An aspartate on a helix of the target, a Mor transcription activator domain-containing protein from Vibrio, sits where the CDR2 and CDR3 loops of a designed nanobody meet. Beside it, hydrophobic side chains form a patch that extends to a second helix. All structures and changes in binding described here come from computation, not experiment.

Target sequence: MHNQVTINEVNKKLSSINTKKLPERIQFLIDLVGLNDTYLFVSACSGKKLYIPKNPERSKLRKIVSQHALNIISQHFSGEIIEVPKVENFHRLIRNLIIFDWIEQGRTNGEISHAFELSYRQVVNIKKEHHENTLGITS

Starting nanobody: QLQLVESGGGLVQAGGSLRLSCTASGSSGAMGWFRQGPGKEREFVASIHIRRGTTYYVDSVKGRFTISRDNAKNTLYLQMNSLKSEDTAVYYCAAGESLNDGDFDHWGKGTRVTVSS

Here is the predicted structure of the unmutated complex.
Amino acid sequence: MHNQVTINEVNKKLSSINTKKLPERIQFLIDLVGLNDTYLFVSACSGKKLYIPKNPERSKLRKIVSQHALNIISQHFSGEIIEVPKVENFHRLIRNLIIFDWIEQGRTNGEISHAFELSYRQVVNIKKEHHENTLGITS
Amino acid sequence: QLQLVESGGGLVQAGGSLRLSCTASGSSGAMGWFRQGPGKEREFVASIHIRRGTTYYVDSVKGRFTISRDNAKNTLYLQMNSLKSEDTAVYYCAAGESLNDGDFDHWGKGTRVTVSS
Repeated sequence: MHNQVTINEVNKKLSSINTKKLPERIQFLIDLVGLNDTYLFVSACSGKKLYIPKNPERSKLRKIVSQHALNIISQHFSGEIIEVPKVENFHRLIRNLIIFDWIEQGRTNGEISHAFELSYRQVVNIKKEHHENTLGITS
Repeated sequence: QLQLVESGGGLVQAGGSLRLSCTASGSSGAMGWFRQGPGKEREFVASIHIRRGTTYYVDSVKGRFTISRDNAKNTLYLQMNSLKSEDTAVYYCAAGESLNDGDFDHWGKGTRVTVSS
């Protein structure tokens, strides 16, 4: 598999992402409905302009997010067209968490570069971030 | 340990008003009110995100109840207007991470509201 970011890996890593690295619009949605329902919403409607009907039973989000999340979104955005953030914002962070595991397993830069279709420079930068995380340096 | 203490419950006639208060000993992402009527399961009433101020209400109380917060006093309020007998319940203050019902994990002991016809 060229792309190591799969649905199974997403499920394993989602709770571990640093949500402060996400765009403010995604952080707002997380504060509304929580991390899991935000990811489901953003995944299903990534990058689209979405009309939010007043009646949640008419919403395209029905059966995508939990009933409680649907009700919150419908009440807050009732009658609005919203621009849904791109799901790639989540996937880049999750990819890097998976790469951190590969680093801990002793995988080489070449192995990581090939598996995740990243340049060698990108892999070096991700390794630097991992070292900073393990030393307790945050920004 | 985050502690939540409710007050303001009592007996009120239908059509009347009552204001509940909840004082929190610490911070949380969101706070809310739940209620449990006689013979019923606990149900969501309203929530507010502390930093954002965004609110959410169950349909049965929209337009009648208002959730608000005094940040300086770390106190949550529920203004209940146009009360109905079906609003009779023990009201619980709760705290959690988002407005989502499932994210509430800290609870007060409750305050009783009785609405007489």

Numbering runs sequentially along each chain and follows no antibody scheme. The aspartate is target Asp31, and the patch includes Phe28, Leu32 and Ile72. Each step makes one mutation in the template, the best nanobody so far, and is compared with it.

With His49Ala, predicted affinity is much lower. Binder His49, at the start of CDR2, rests against target Asp31, and the alanine variant cannot be placed reliably on the target. The imidazole may provide a close polar fit to the aspartate that a methyl group cannot.

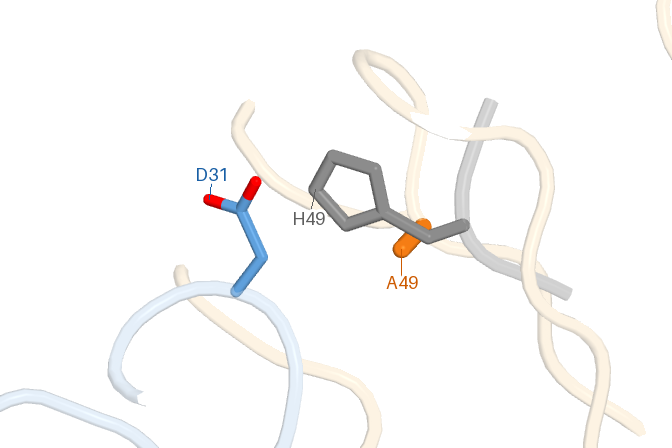
His49Ala beside target Asp31, with the old side chain gray, the new one orange and target residues blue. Dashes in these pictures mark polar contacts in a single prediction; only those that persist from model to model count as bonds in the text.

Arg52Ser comes out far behind in the prediction. In the template, this CDR2 arginine forms salt bridges with target Glu24 and Asp31 and lies against Phe28. Serine has neither the charge nor the reach for these contacts, which probably explains why no dependable binding mode emerges.

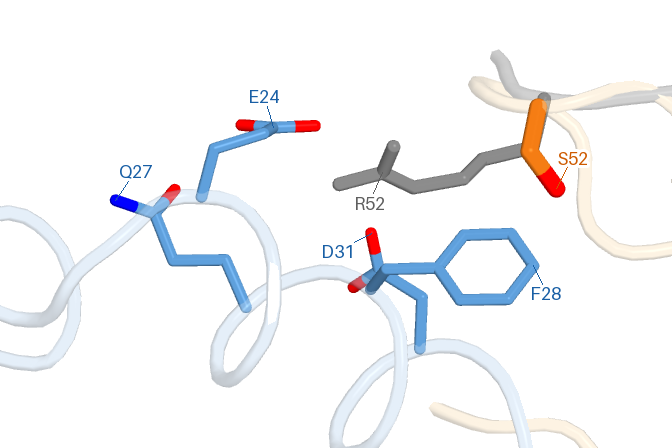
Arg52Ser, overlaid on the template's pose, with target Glu24, Gln27, Phe28 and Asp31.

In CDR3, Ser98Ala is expected to reduce affinity sharply. The serine sits against target Asp31, and without it the nanobody's position is uncertain. Only a hydroxyl is removed, which suggests a polar role, although the starting contacts do not explain so large a loss.

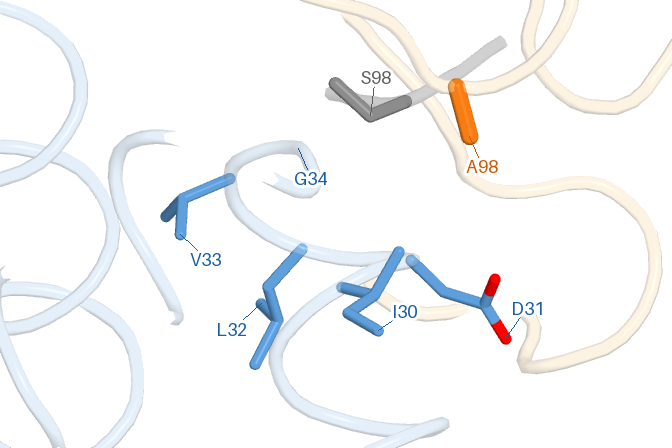
Ser98Ala, overlaid on the template's pose, with target Ile30 through Gly34.

Tyr56Phe comes out ahead in the prediction and becomes the template. Just past CDR2, the tyrosine lies along target Asn71, Ile72 and Gln75. Phenylalanine keeps these contacts and adds target His68, although binder Asp101 loses a hydrogen bond to that histidine. Without its hydroxyl, the ring may settle more closely against the helix.

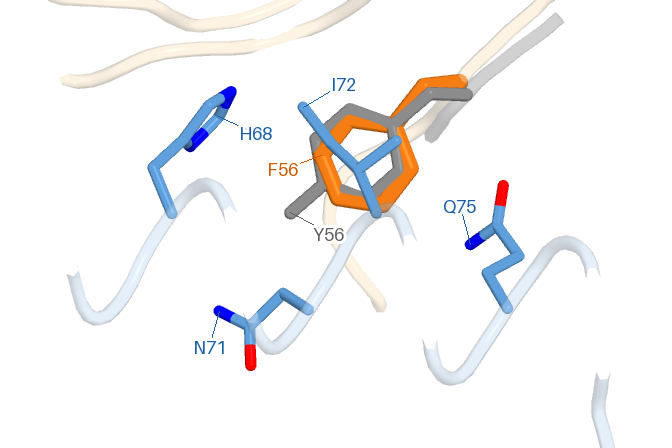
Tyr56Phe with target His68, Asn71, Ile72 and Gln75.

Thr54Ile is expected to enhance affinity and is carried forward. The CDR2 threonine touches target Leu32, whereas isoleucine reaches Phe28 as well. A larger, wholly nonpolar side chain plausibly covers this hydrophobic patch better.

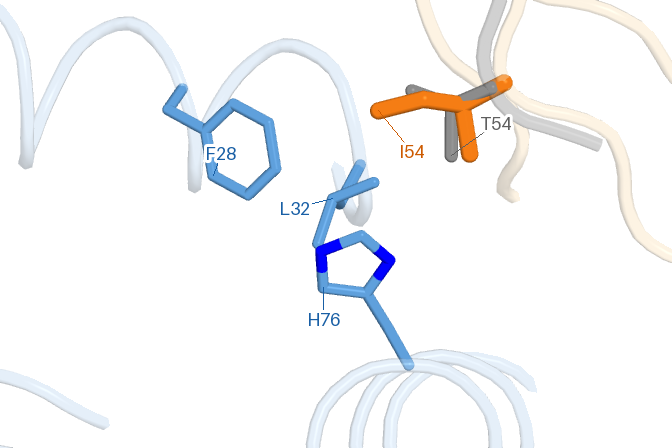
Thr54Ile with target Phe28, Leu32 and His76.

Asp101Glu leaves predicted affinity about the same and is not adopted. Either CDR3 residue leans on target His68 and hydrogen-bonds to it through the backbone. Nearby, binder Asn100 trades packing against His68 for a hydrogen bond, and binder Leu99 loses its backbone bond to it. Lengthening the acid appears to offer no net benefit.

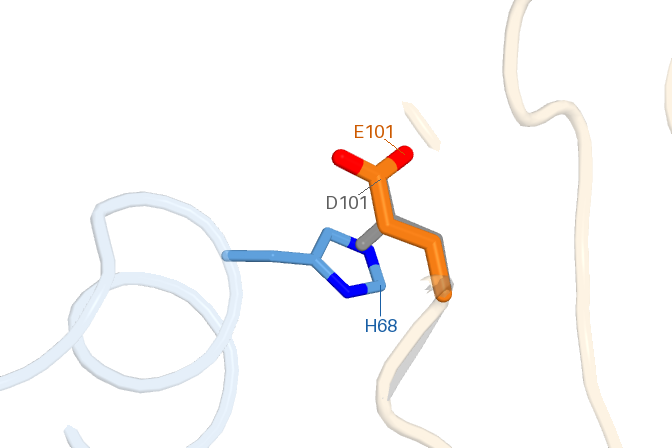
Asp101Glu with target His68.

Leu99Gly gives a far lower predicted affinity. The leucine side chain nestles against target Leu32 and Ile72, while its backbone bonds to His68 and to the backbone of Asp31 and Leu32. The variant has no well-defined placement, probably because glycine removes the hydrophobic anchor and may also loosen the loop.

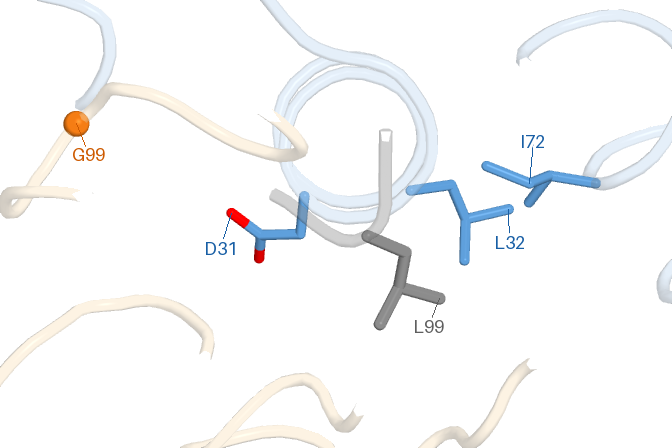
Leu99Gly, overlaid on the template's pose, with target Asp31, Leu32 and Ile72.

Asn100Tyr falls far behind the template in the prediction. The asparagine hydrogen-bonds to target Asp37 and the backbone of Val33. Tyrosine still touches target Val33 and His68 and gains a backbone bond to Leu32, but makes neither of the asparagine's bonds. Bonds from binder Ser98 to the target Gly34 backbone and from binder Leu99 to target His68 also disappear, suggesting that the ring disturbs the surrounding loop.

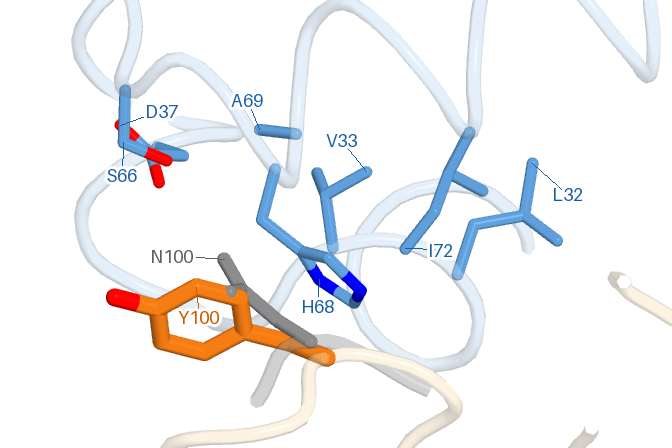
Asn100Tyr with target residues including Leu32, Val33, Asp37 and His68.

Leu99Asn is expected to reduce affinity greatly, and it yields no trustworthy model of the complex. Asparagine is close to leucine in size, but its amide is a poor partner for target Leu32 and Ile72. Filling the space is apparently not enough without hydrophobic character.

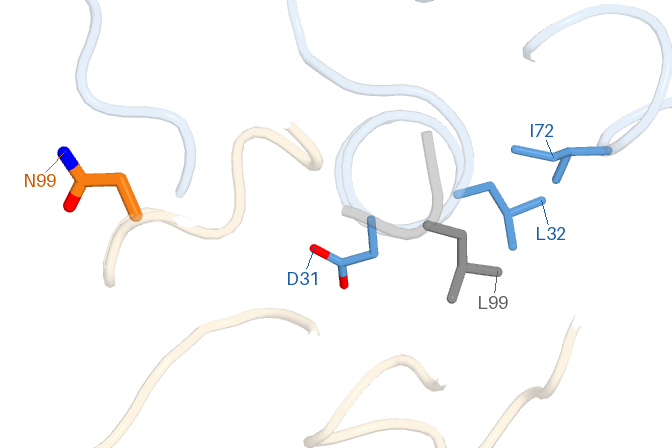
Leu99Asn, overlaid on the template's pose, with target Asp31, Leu32 and Ile72.

For Ser98Trp, predicted affinity is much lower. In the current template, the serine touches target Asp31 and hydrogen-bonds to the backbone of Gly34, whereas the variant finds no convincing fit. Taken with the alanine result, this suggests that the position needs both small size and a hydroxyl.

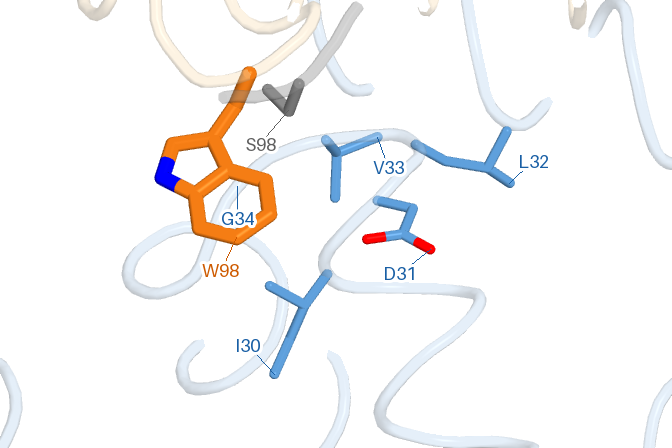
Ser98Trp with target Ile30 through Gly34.

Asp101Ala gives a higher predicted affinity and joins Tyr56Phe + Thr54Ile in the template. Alanine keeps the packing and backbone hydrogen bond with target His68, while binder Leu99 and Asn100 lose their contacts with that residue. The contacts do not explain the gain. One possibility is that alanine avoids the cost of partly burying a carboxylate that makes no salt bridge.

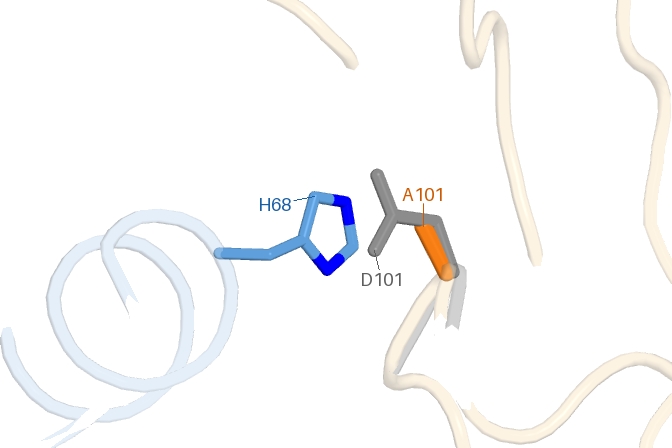
Asp101Ala with target His68.

Gly29Asp comes out about level in the prediction, so the template keeps its glycine. Neither residue at this CDR1 position holds a lasting contact with the target, consistent with the added charge lying outside the interface.

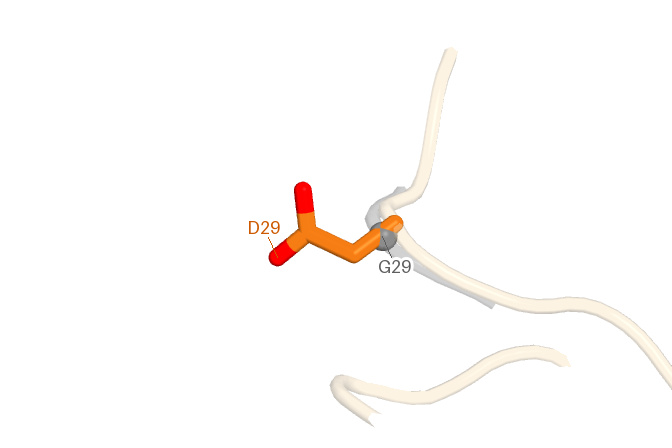
Gly29Asp, with no target residue near enough to be drawn.

With Ala101Val, predicted affinity is lower. Valine makes the same backbone bond and packing contact with target His68 as alanine, so no lost contact accounts for the drop. Its branched side chain may suit the loop's shape less well.

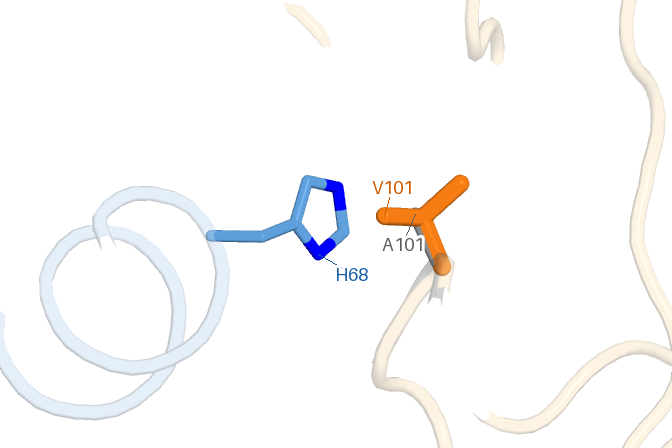
Ala101Val with target His68.

Ala101Trp comes out far behind in the prediction. Tryptophan still touches and hydrogen-bonds to target His68, but the backbone bond is gone, and binder Phe44 and Phe56 no longer reach the histidine. The indole seems to crowd out its neighbours, and alanine stays.

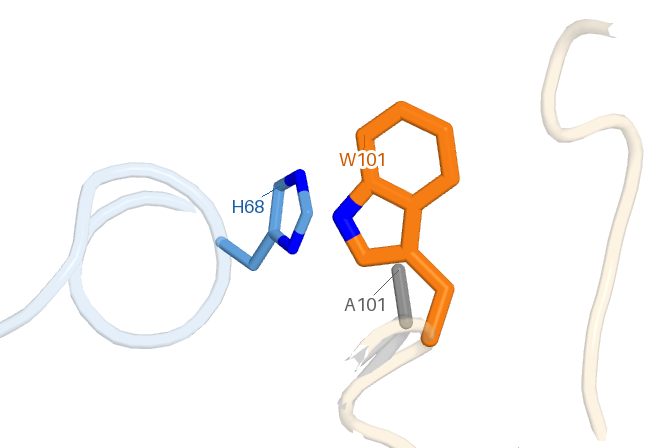
Ala101Trp with target His68.

His49Asp is expected to reduce affinity by a wide margin. The histidine's contact with target Asp31 gives way to a complex with no settled arrangement. Repulsion between the carboxylates may contribute, but alanine also fares badly, so losing the imidazole could be reason enough.

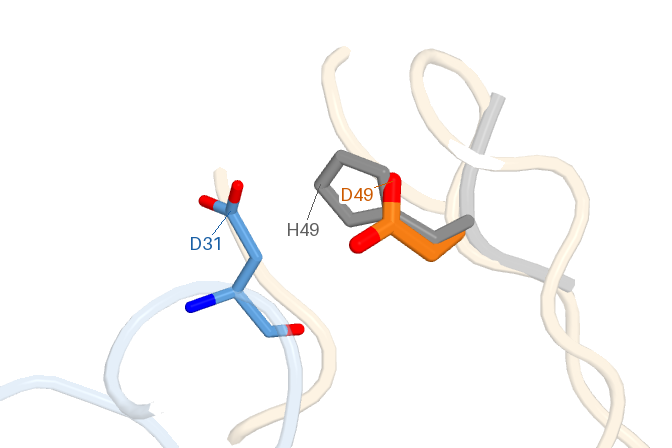
His49Asp with target Asp31.

Asn100Asp has a much lower predicted affinity than the template. Aspartate keeps the backbone bond to target Leu32 and touches Val33 and His68, but the hydrogen bonds to Asp37 and the Val33 backbone are lost, as is the bond from binder Ser98 to target Gly34. The shape hardly changes, so the likely causes are the missing amide donor and a negative charge placed close to Asp37.

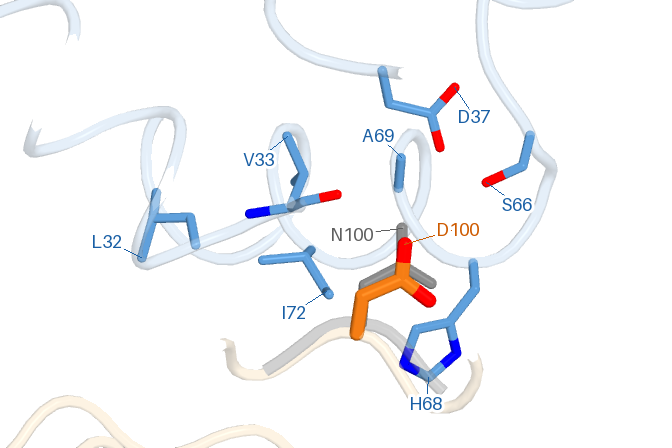
Asn100Asp with target residues including Leu32, Val33, Asp37 and His68.

Leu99Phe lands far behind in the prediction. Leucine fits against target Leu32 and Ile72, whereas the phenylalanine variant cannot be positioned with confidence. The ring is hydrophobic but may be too large or rigid to fit while the two backbones stay paired.

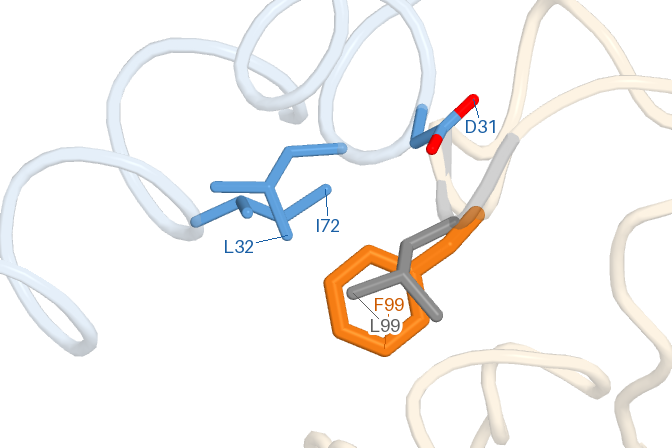
Leu99Phe with target Asp31, Leu32 and Ile72.

Asn100Trp is expected to reduce affinity steeply. Tryptophan lies against target Val33 and His68 but loses the hydrogen bonds to Leu32, Val33 and Asp37, and binder Ser98 again loses its bond to target Gly34. As with tyrosine, aromatic bulk seems unable to replace a well-placed amide.

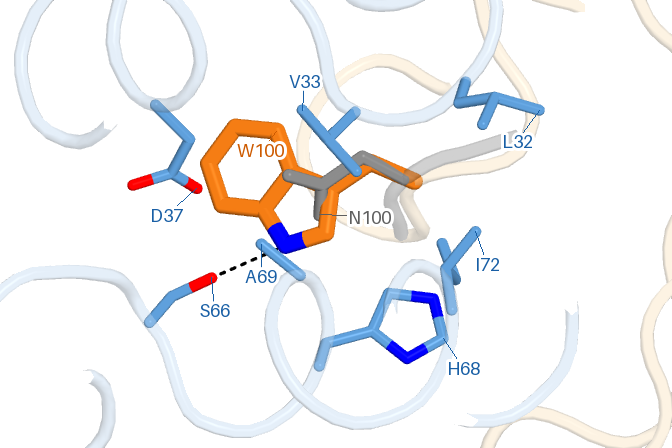
Asn100Trp with target residues including Leu32, Val33, Asp37 and His68.

The best design of the series is Thr54Ile + Tyr56Phe + Asp101Ala. Its predicted affinity is far higher than that of the starting nanobody, and its interface is modelled with moderate confidence.

Final nanobody: QLQLVESGGGLVQAGGSLRLSCTASGSSGAMGWFRQGPGKEREFVASIHIRRGITFYVDSVKGRFTISRDNAKNTLYLQMNSLKSEDTAVYYCAAGESLNAGDFDHWGKGTRVTVSS

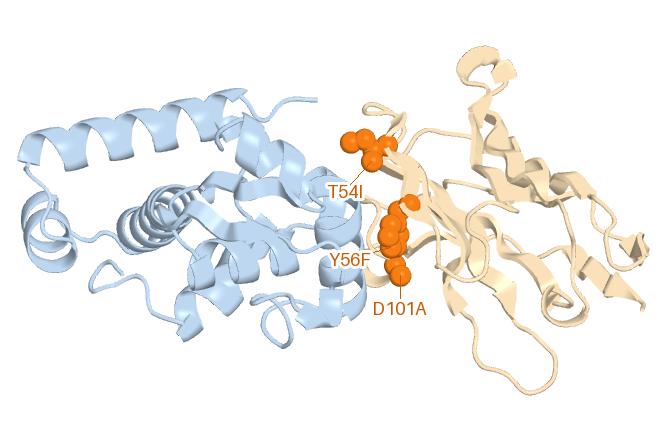
The whole final complex, with the target pale blue, the binder pale orange and the side chains that differ from the start as orange spheres.

The predictions favor a binder that surrounds target Asp31 and pairs with the adjoining backbone. In CDR2, this means histidine at 49 and arginine at 52, which bridges target Glu24 and Asp31. Binder Arg51 also forms a salt bridge with Asp31, though no step tests it. In CDR3, it means a small hydroxyl side chain at 98, leucine at 99 against target Leu32 and Ile72, and asparagine at 100 to bond with target Asp37 and the Val33 backbone.

Around this core, the predictions favor nonpolar binder residues matched to the available space: isoleucine at 54 over target Phe28 and Leu32, phenylalanine at 56 along the helix from target His68 to Gln75, and alanine at 101 beside His68. They disfavor trimming binder positions 49, 52, 98 or 99, placing an acid at 49 or 100, making 99 polar, going larger than alanine at 101, and putting an aromatic ring anywhere from 98 to 101.